# Fitting a minibinder to ribosomal protein bS6

The surface this binder covers is mostly β-sheet, with exposed hydrophobic side chains bordered by charged ones and a loop bearing a tyrosine. It belongs to small ribosomal subunit protein bS6, from the Cyanobacteriota/Melainabacteria group. All structures and binding effects described here are computed, not measured.

Target sequence: MRKYELLCILKTGFDIESSDQTIASIENAIKGFNGSILITNKIGRKKLAYDIAKNRDAFYVVFDIEIGAEKIIELKRYLKLNETVLRSFVLIKKEKPAKTASRSAMSAN

Starting 90-residue binder: GYKYRVVLKYEGEEAVAVEFEAKNKDSGGYFPDVQRIDDTTIILYPIELYGEEPPPITIRNFPSELINKELELVVIDEDGDEYIQDLTVQ

In silico complex, binder last:
Amino acid sequence: MRKYELLCILKTGFDIESSDQTIASIENAIKGFNGSILITNKIGRKKLAYDIAKNRDAFYVVFDIEIGAEKIIELKRYLKLNETVLRSFVLIKKEKPAKTASRSAMSAN
Amino acid sequence: GYKYRVVLKYEGEEAVAVEFEAKNKDSGGYFPDVQRIDDTTIILYPIELYGEEPPPITIRNFPSELINKELELVVIDEDGDEYIQDLTVQ
Repeated sequence: MRKYELLCILKTGFDIESSDQTIASIENAIKGFNGSILITNKIGRKKLAYDIAKNRDAFYVVFDIEIGAEKIIELKRYLKLNETVLRSFVLIKKEKPAKTASRSAMSAN
Repeated sequence: GYKYRVVLKYEGEEAVAVEFEAKNKDSGGYFPDVQRIDDTTIILYPIELYGEEPPPITIRNFPSELINKELELVVIDEDGDEYIQDLTVQ
């Protein structure tokens, strides 16, 4: 199990309920891959810097999840095939092993 | 501010890197959009999620042979933590 941040940029429907339905579908997919959702952060509607697939705004949501590294490929595929997901990004936080322990977060004591 | 190194890798090899400085640690992690200006110039657009919008990052020495190739965008913060996402420049 590893921790990931998943940013999803969703199509804005004619109402907010379509975004909530997409969010629920993504959460169910994560659970179906034996993952768990630690936080769902609905950032909200944001104007795009430039159009993505003819959309001028989108709904942004960030999920903090724990999921097996072997399942992340399946999750990415699900997100790519989901018609309401314009873009998705999986951020893997790789903590660099401390070469000098005094410089790590522990040395900030 | 917070100093970040943005690296584009092709097949595990560093192809180009640039440094930038962000006001807040939370603003340095996500570049969901890329725009190609010409064969050697691209702009990475960050997302303002939690606060002040960070500026776009311009890369002027983008190797033109990497257009349409699958790349990794690696953001490395001051602590050496890496934040990795896939990227294709079209």

Each candidate is made from, and compared with, the current lead, initially the starting binder. Residues of bS6 are always marked "target"; all others belong to the binder.

## Strand 7 and the contacts around target Y50

Problem: On binder strand 7, E82 forms a backbone hydrogen bond with target K94, I84 rests against that lysine, and Q85 meets target F89. Can I order E82D+I84T+Q85Y without worrying about losing binding?

Solution: No, predicted binding drops, and no reliable bound arrangement emerges. Threonine may cover the lysine's hydrocarbon stem less well, but the edits cannot be separated.

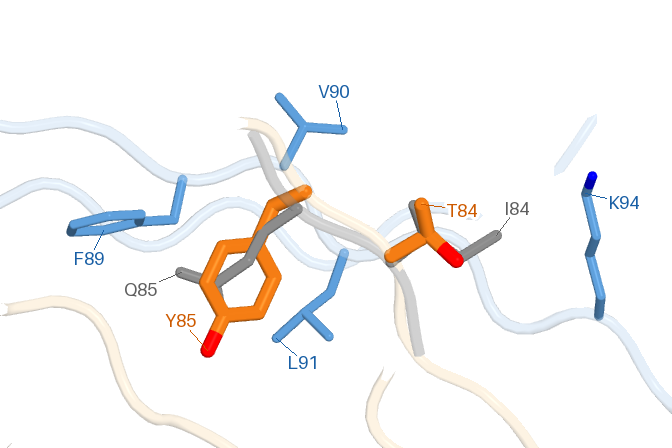
I84T+Q85Y overlaid on the lead's pose near target F89, V90, L91 and K94, with old side chains gray, new ones orange and target residues blue. The close-ups each come from a single predicted structure, whose polar contacts are dashed; only those that persist from model to model count as bonds in the text.

Problem: Y45 lies against target Y50, while the binder's own Y50 hydrogen-bonds to target N41 and touches target I43. Is Y45K+Y50I better, worse or the same as the current lead?

Solution: Worse, by prediction, and its placement is uncertain. Isoleucine has neither the ring nor the hydroxyl of Y50, a plausible cost.

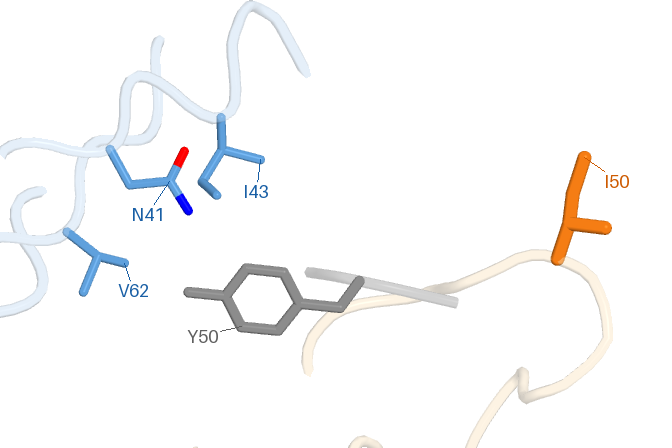
Y50I overlaid on the lead's pose beside target N41, I43 and V62.

Problem: D33, Q35 and Y45 all gather around target Y50. What would you expect D33V+Q35L+Y45R to do to binding?

Solution: Weaken it, the prediction says, with no dependable complex to inspect. Changing all three neighbors may dismantle the tyrosine's seat.

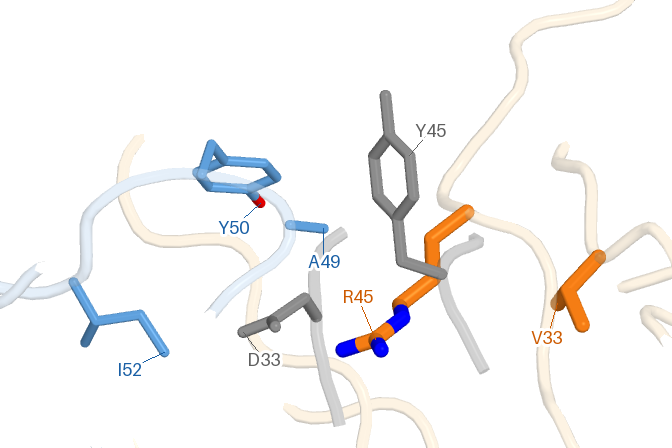
D33V+Y45R overlaid on the lead's pose near target A49, Y50 and I52.

## The loops over the sheet

Problem: L49 touches target I43, D81 touches target K93, and Y83 spans target L91 and K93. Any binding benefit from L49F+D81E+Y83F?

Solution: None; it is a predicted liability, and the binding geometry is unresolved. The edits look conservative, but a rigid ring may fit poorly where leucine sits.

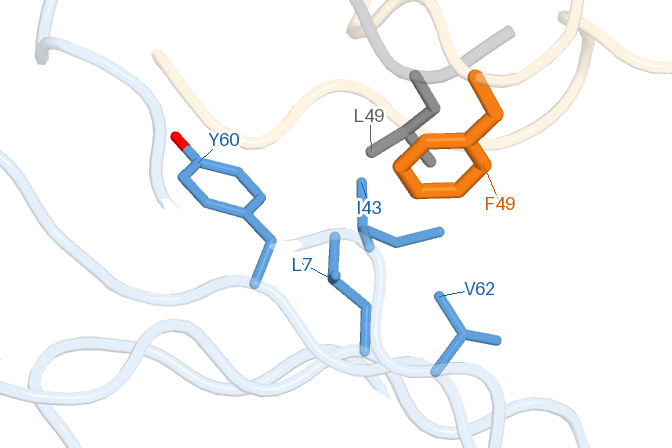
L49F among target L7, I43, Y60 and V62.

Problem: Y30 hydrogen-bonds to target E5 and covers target L7 and L91. F31 grazes target F89, and V34 grazes target Y50. Would Y30K+F31V+V34M be a stronger or a weaker candidate?

Solution: Weaker, it seems from the modelling, which cannot place it confidently. Removing adjacent rings may leave the sheet's hydrophobic patch poorly covered.

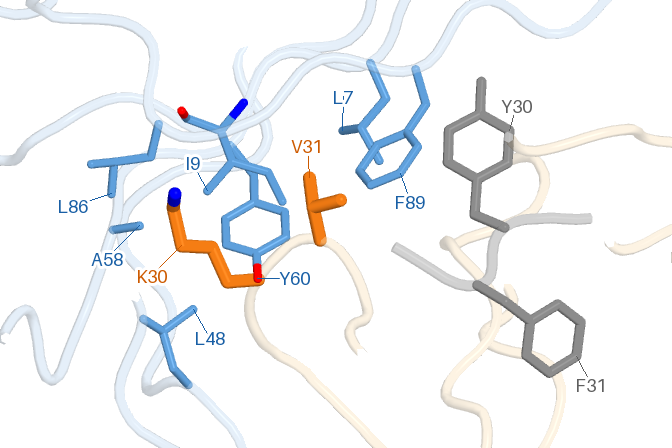
Y30K+F31V overlaid on the lead's pose near target L7, I9, Y60 and F89.

Problem: I47 rests on target Y60, D81 meets target K93, and E82 pairs with the backbone of target K94. Weaker or stronger: the binder with I47V+D81W+E82L?

Solution: Weaker, as computed, with no trustworthy contacts to read. Two acids disappear beside a lysine-rich target segment, possibly sacrificing electrostatic attraction.

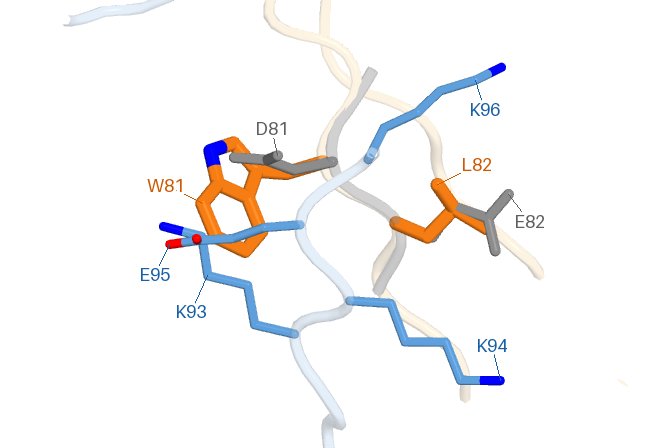
D81W+E82L overlaid on the lead's pose along target K93, K94, E95 and K96.

Problem: I47 and L49 sit against target Y60 and I43, respectively. Can I order I47L+L49E without risking binding?

Solution: No, binding is expected to fall. The bound position is unclear, but putting a carboxylate against a hydrophobic surface probably costs hydration for little return.

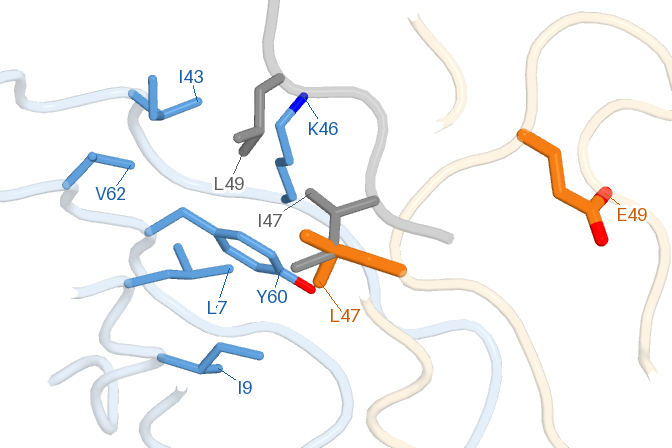
I47L+L49E near target L7, I43, Y60 and V62.

## The central strands and the rim

Problem: G29 only brushes target L91, while D33 leans on target Y50. Is G29A+D33E better, worse or the same for binding?

Solution: About the same in the prediction, so the lead stays. A29 remains marginal, and E33 just reaches target Y50 and R87. Keeping the negative charge may explain the tolerance.

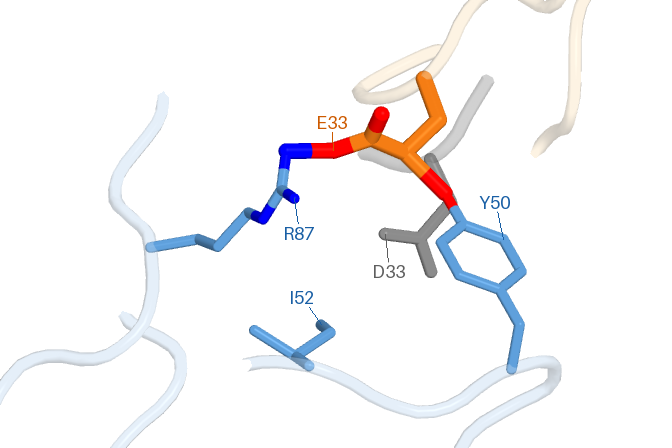
D33E beside target Y50, I52 and R87.

Problem: Y45 contacts target Y50, the backbone of E48 hydrogen-bonds to target K46, and Q85 contacts target F89. What should Y45H+E48A+Q85M do to binding, if anything?

Solution: Strengthen it, by prediction, and this becomes the current lead. H45 has no stable contact, A48 keeps the backbone bond, and M85 meets target L91. F31 now settles onto target E5, L7 and L91, while Y30 leaves target L7. That rearrangement may improve coverage of the sheet, though no single edit can be credited.

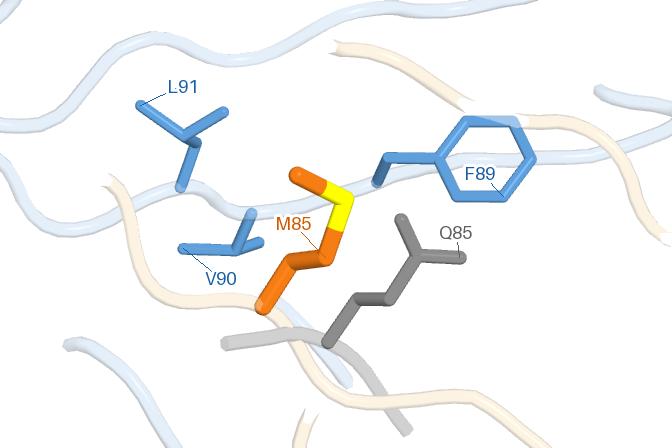
Q85M beside target F89, V90 and L91.

Problem: D33 now touches and hydrogen-bonds to target Y50 and forms a salt bridge with target R87. I76 and E78 have no lasting target contact. Any benefit from D33Y+I76G+E78Q?

Solution: None. Computed binding weakens, and the docking is uncertain. Tyrosine cannot form the salt bridge, and glycine could destabilize binder strand 6.

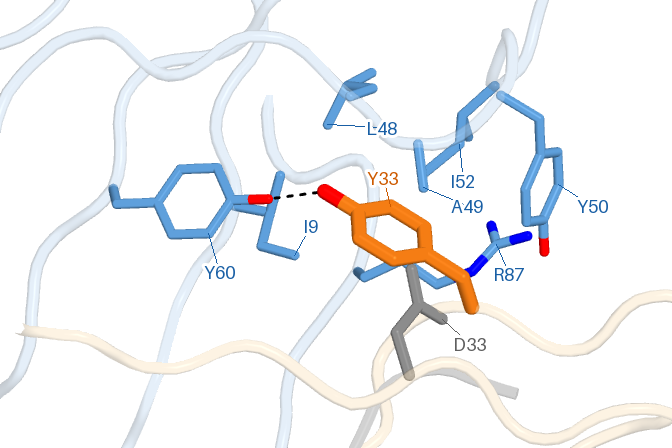
D33Y near target I9, Y50, Y60 and R87.

Problem: D33 links target Y50 and R87, E78 has no steady partner, and E82 bonds to the backbone of target K94. Would D33P+E78R+E82R make a stronger or a weaker candidate?

Solution: Weaker, the model suggests. P33 touches target Y50 but loses both polar links, R78 stays unengaged, and R82 merely skims target K94 and its neighbors. F31 also leaves target E5 and L7. The lost bonds and added positive charge near target lysines may both contribute.

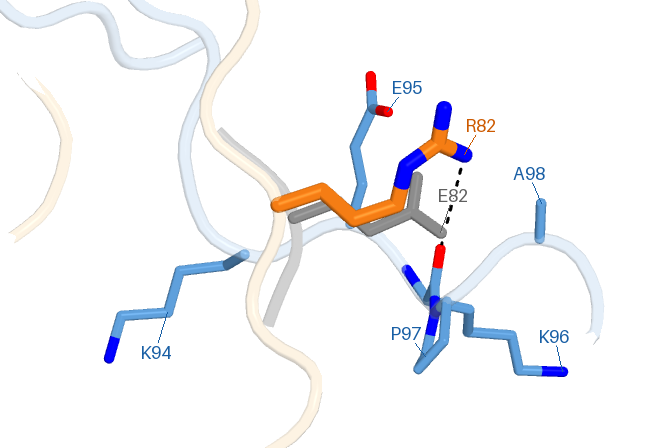
E82R alongside target K94, E95, K96 and P97.

Problem: P32, in strand 3, lightly touches target F89, and D86 forms a salt bridge with target K76. Weaker or stronger: the binder with P32I+D86E?

Solution: Much stronger, as predicted, and both edits join the current lead. I32 still only grazes target F89 and E86 keeps the bridge, so these contacts do not explain the gain. Isoleucine may suit a strand better than proline, or glutamate may reach the lysine more comfortably.

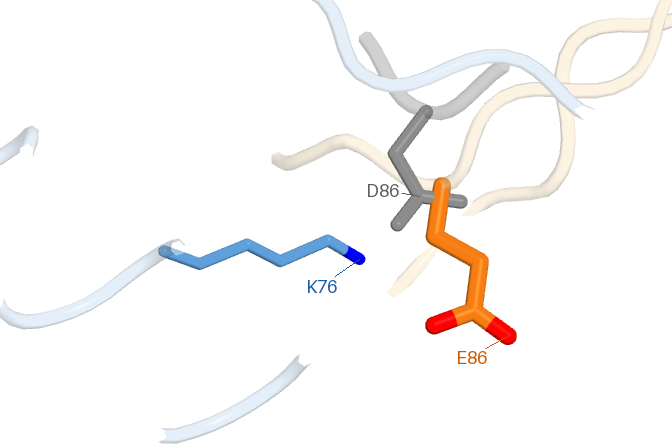
D86E with target K76.

Problem: V16 has no persistent target contact, and I32 makes only a glancing one with target F89. Can I order V16L+I32A and expect to keep binding?

Solution: No, predicted binding falls sharply. L16 and A32 show the same contacts as before, leaving the loss unexplained. Perhaps one or both positions support the binder's own fold.

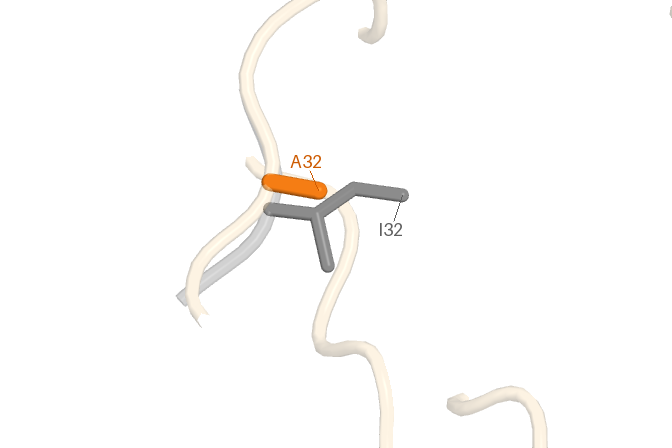
I32A, with no target residue close enough to draw.

Problem: D33 engages target Y50, R87 and F89; binder Y50 meets target N41 and I43; M85 covers target F89 and L91. Is D33M+Y50I+M85W better, worse or the same as the current lead?

Solution: Worse, as modelled. M33 touches target I9 and Y50 without polar bonds, I50 disengages, and W85 keeps methionine's partners. I47 also leaves target L7. The losses apparently outweigh a new V34 backbone bond to target Y50 and an E53 salt bridge with target K46.

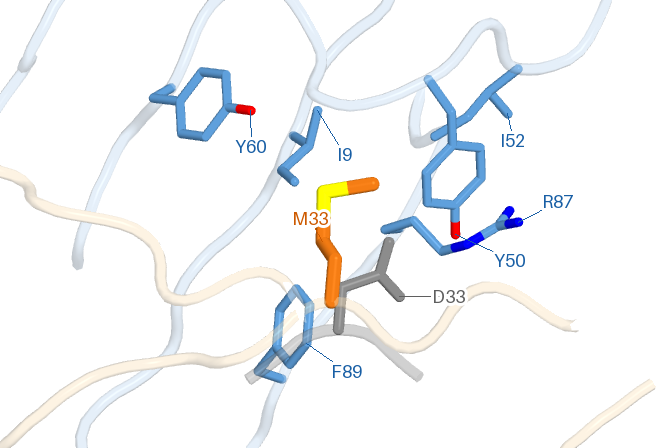
D33M among target I9, Y50, R87 and F89.

Problem: H45 now rests on target A49 and Y50, A48 bonds to target K46, and M85 spans target F89 and L91. What would you expect from H45Y+A48S+M85Q?

Solution: Probably nothing: computed binding is about level, and the lead is kept. Y45 and S48 preserve those contacts, while Q85 retains only target L91. Position 48 bonds through its backbone, which may explain its tolerance, and neither H45 nor M85 seems essential in this setting.

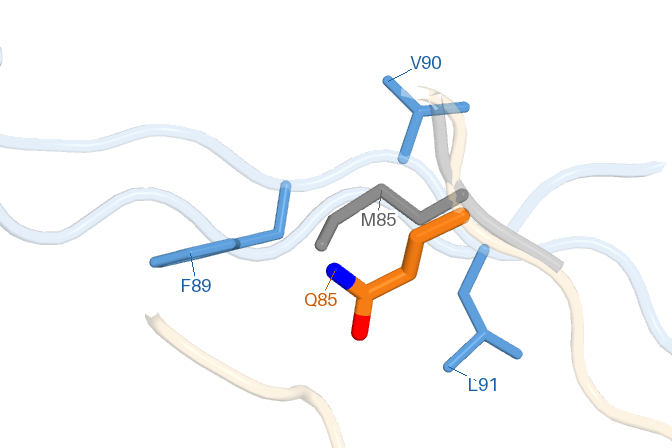
M85Q beside target F89, V90 and L91.

## The sheet's hydrophobic patch and the binder's periphery

Problem: F31 covers target E5, L7, F89 and L91, D33 bridges to target R87, and both D33 and Q35 touch target Y50. Any binding benefit from F31L+D33Q+Q35M?

Solution: None; the predicted penalty is large. L31 reaches only target L7 and L91. Q33 keeps the hydrogen bond to target Y50 but loses the salt bridge, and M35 stays against that tyrosine. H45 leaves target A49, and I47 leaves target Y60. Reduced coverage and the missing charge are likely causes.

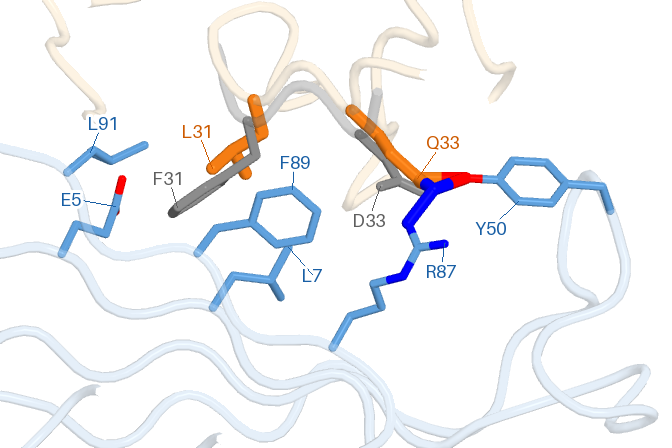
F31L+D33Q near target E5, L7, Y50, R87, F89 and L91.

Problem: F31 occupies the patch around target L7, D33 bonds to target Y50 and R87, and L49 contacts target I43 and V62. Would F31I+D33F+L49Y be a stronger or a weaker candidate?

Solution: Far weaker, according to the model. I31 loses target E5, F33 keeps its neighbors without polar bonds, and Y49 trades target I43 for target L7 and a hydrogen bond to target E5. Other losses include the bridge from E86 to target K76, suggesting that the new rings disturb the wider fit.

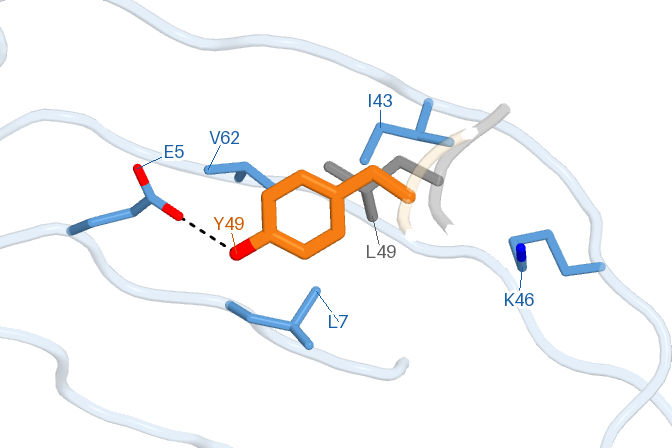
L49Y among target E5, L7, I43 and V62.

Problem: Y30 skims target L91, V34 skims target Y50, and I47 nestles among target L7, Y60 and F89. Weaker or stronger: the binder with Y30L+V34W+I47A?

Solution: Much weaker, by prediction. L30 stays marginal, while W34 touches target F89 and bonds through its backbone to target Y50. A47 holds none of isoleucine's contacts, and L49 leaves target I43. A gap at position 47 is a plausible cause.

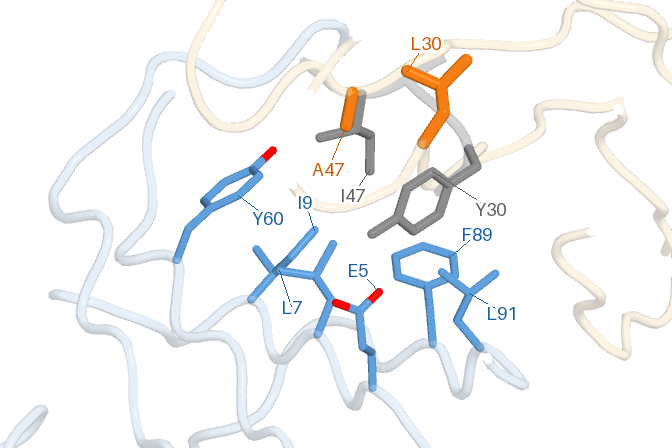
Y30L+I47A near target L7, Y60, F89 and L91.

Problem: A15 and E19, on strand 2, make no sustained contact with the target. Can I order A15V+E19D without worrying about binding?

Solution: Yes, predicted binding holds about steady, and the lead is unchanged. Neither new residue engages the target, which probably explains the indifference.

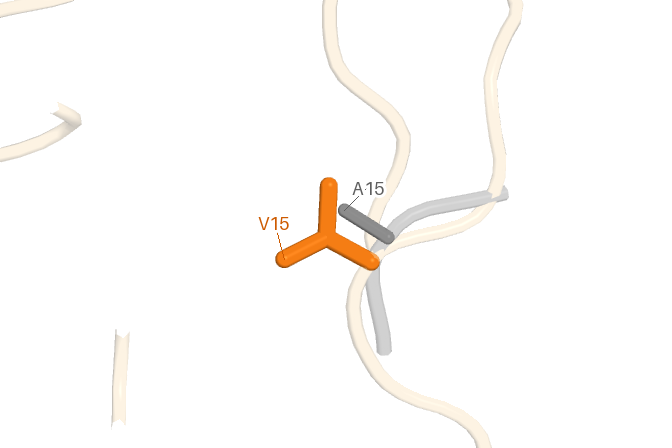
A15V, with no target residue near enough to show.

## What this surface asks of a binder

The best design overall carries P32I+Y45H+E48A+Q85M+D86E. Its modelled interface is confident, and it is predicted to bind far better than the start.

Final sequence: GYKYRVVLKYEGEEAVAVEFEAKNKDSGGYFIDVQRIDDTTIILHPIALYGEEPPPITIRNFPSELINKELELVVIDEDGDEYIMELTVQ

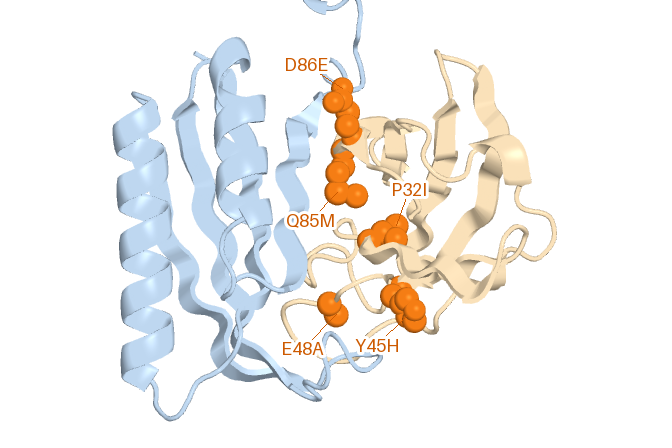
The final complex, with the target pale blue, the binder pale orange and side chains that differ from the start as orange spheres.

The predictions favor closely fitted hydrophobic cover for the sheet: an aromatic F31 over target L7, F89 and L91, a branched I47 against target L7, Y60 and F89, and an aliphatic L49 on target I43 and V62. Around these, they favor an acid at 33 near target Y50 and R87, and a tyrosine at 50 whose hydroxyl can reach target N41. Q35 and a ring at 45 complete the seat for target Y50.

Along strand 7, the favored design pairs the backbones of E82 and I84 with target K94 and I92, and sets acids at 81 and 86 opposite target K93 and K76. I32 with E86 brings the largest predicted gain and is worth keeping as a pair. Positions 45, 48 and 85 allow some variation.

The predictions disfavor candidates that remove the charge at 33, shrink 31, 47 or 50, put a charge or ring at 49, or strip acids from beside the target's lysines. Because every candidate combines edits, these preferences for individual positions remain inferences.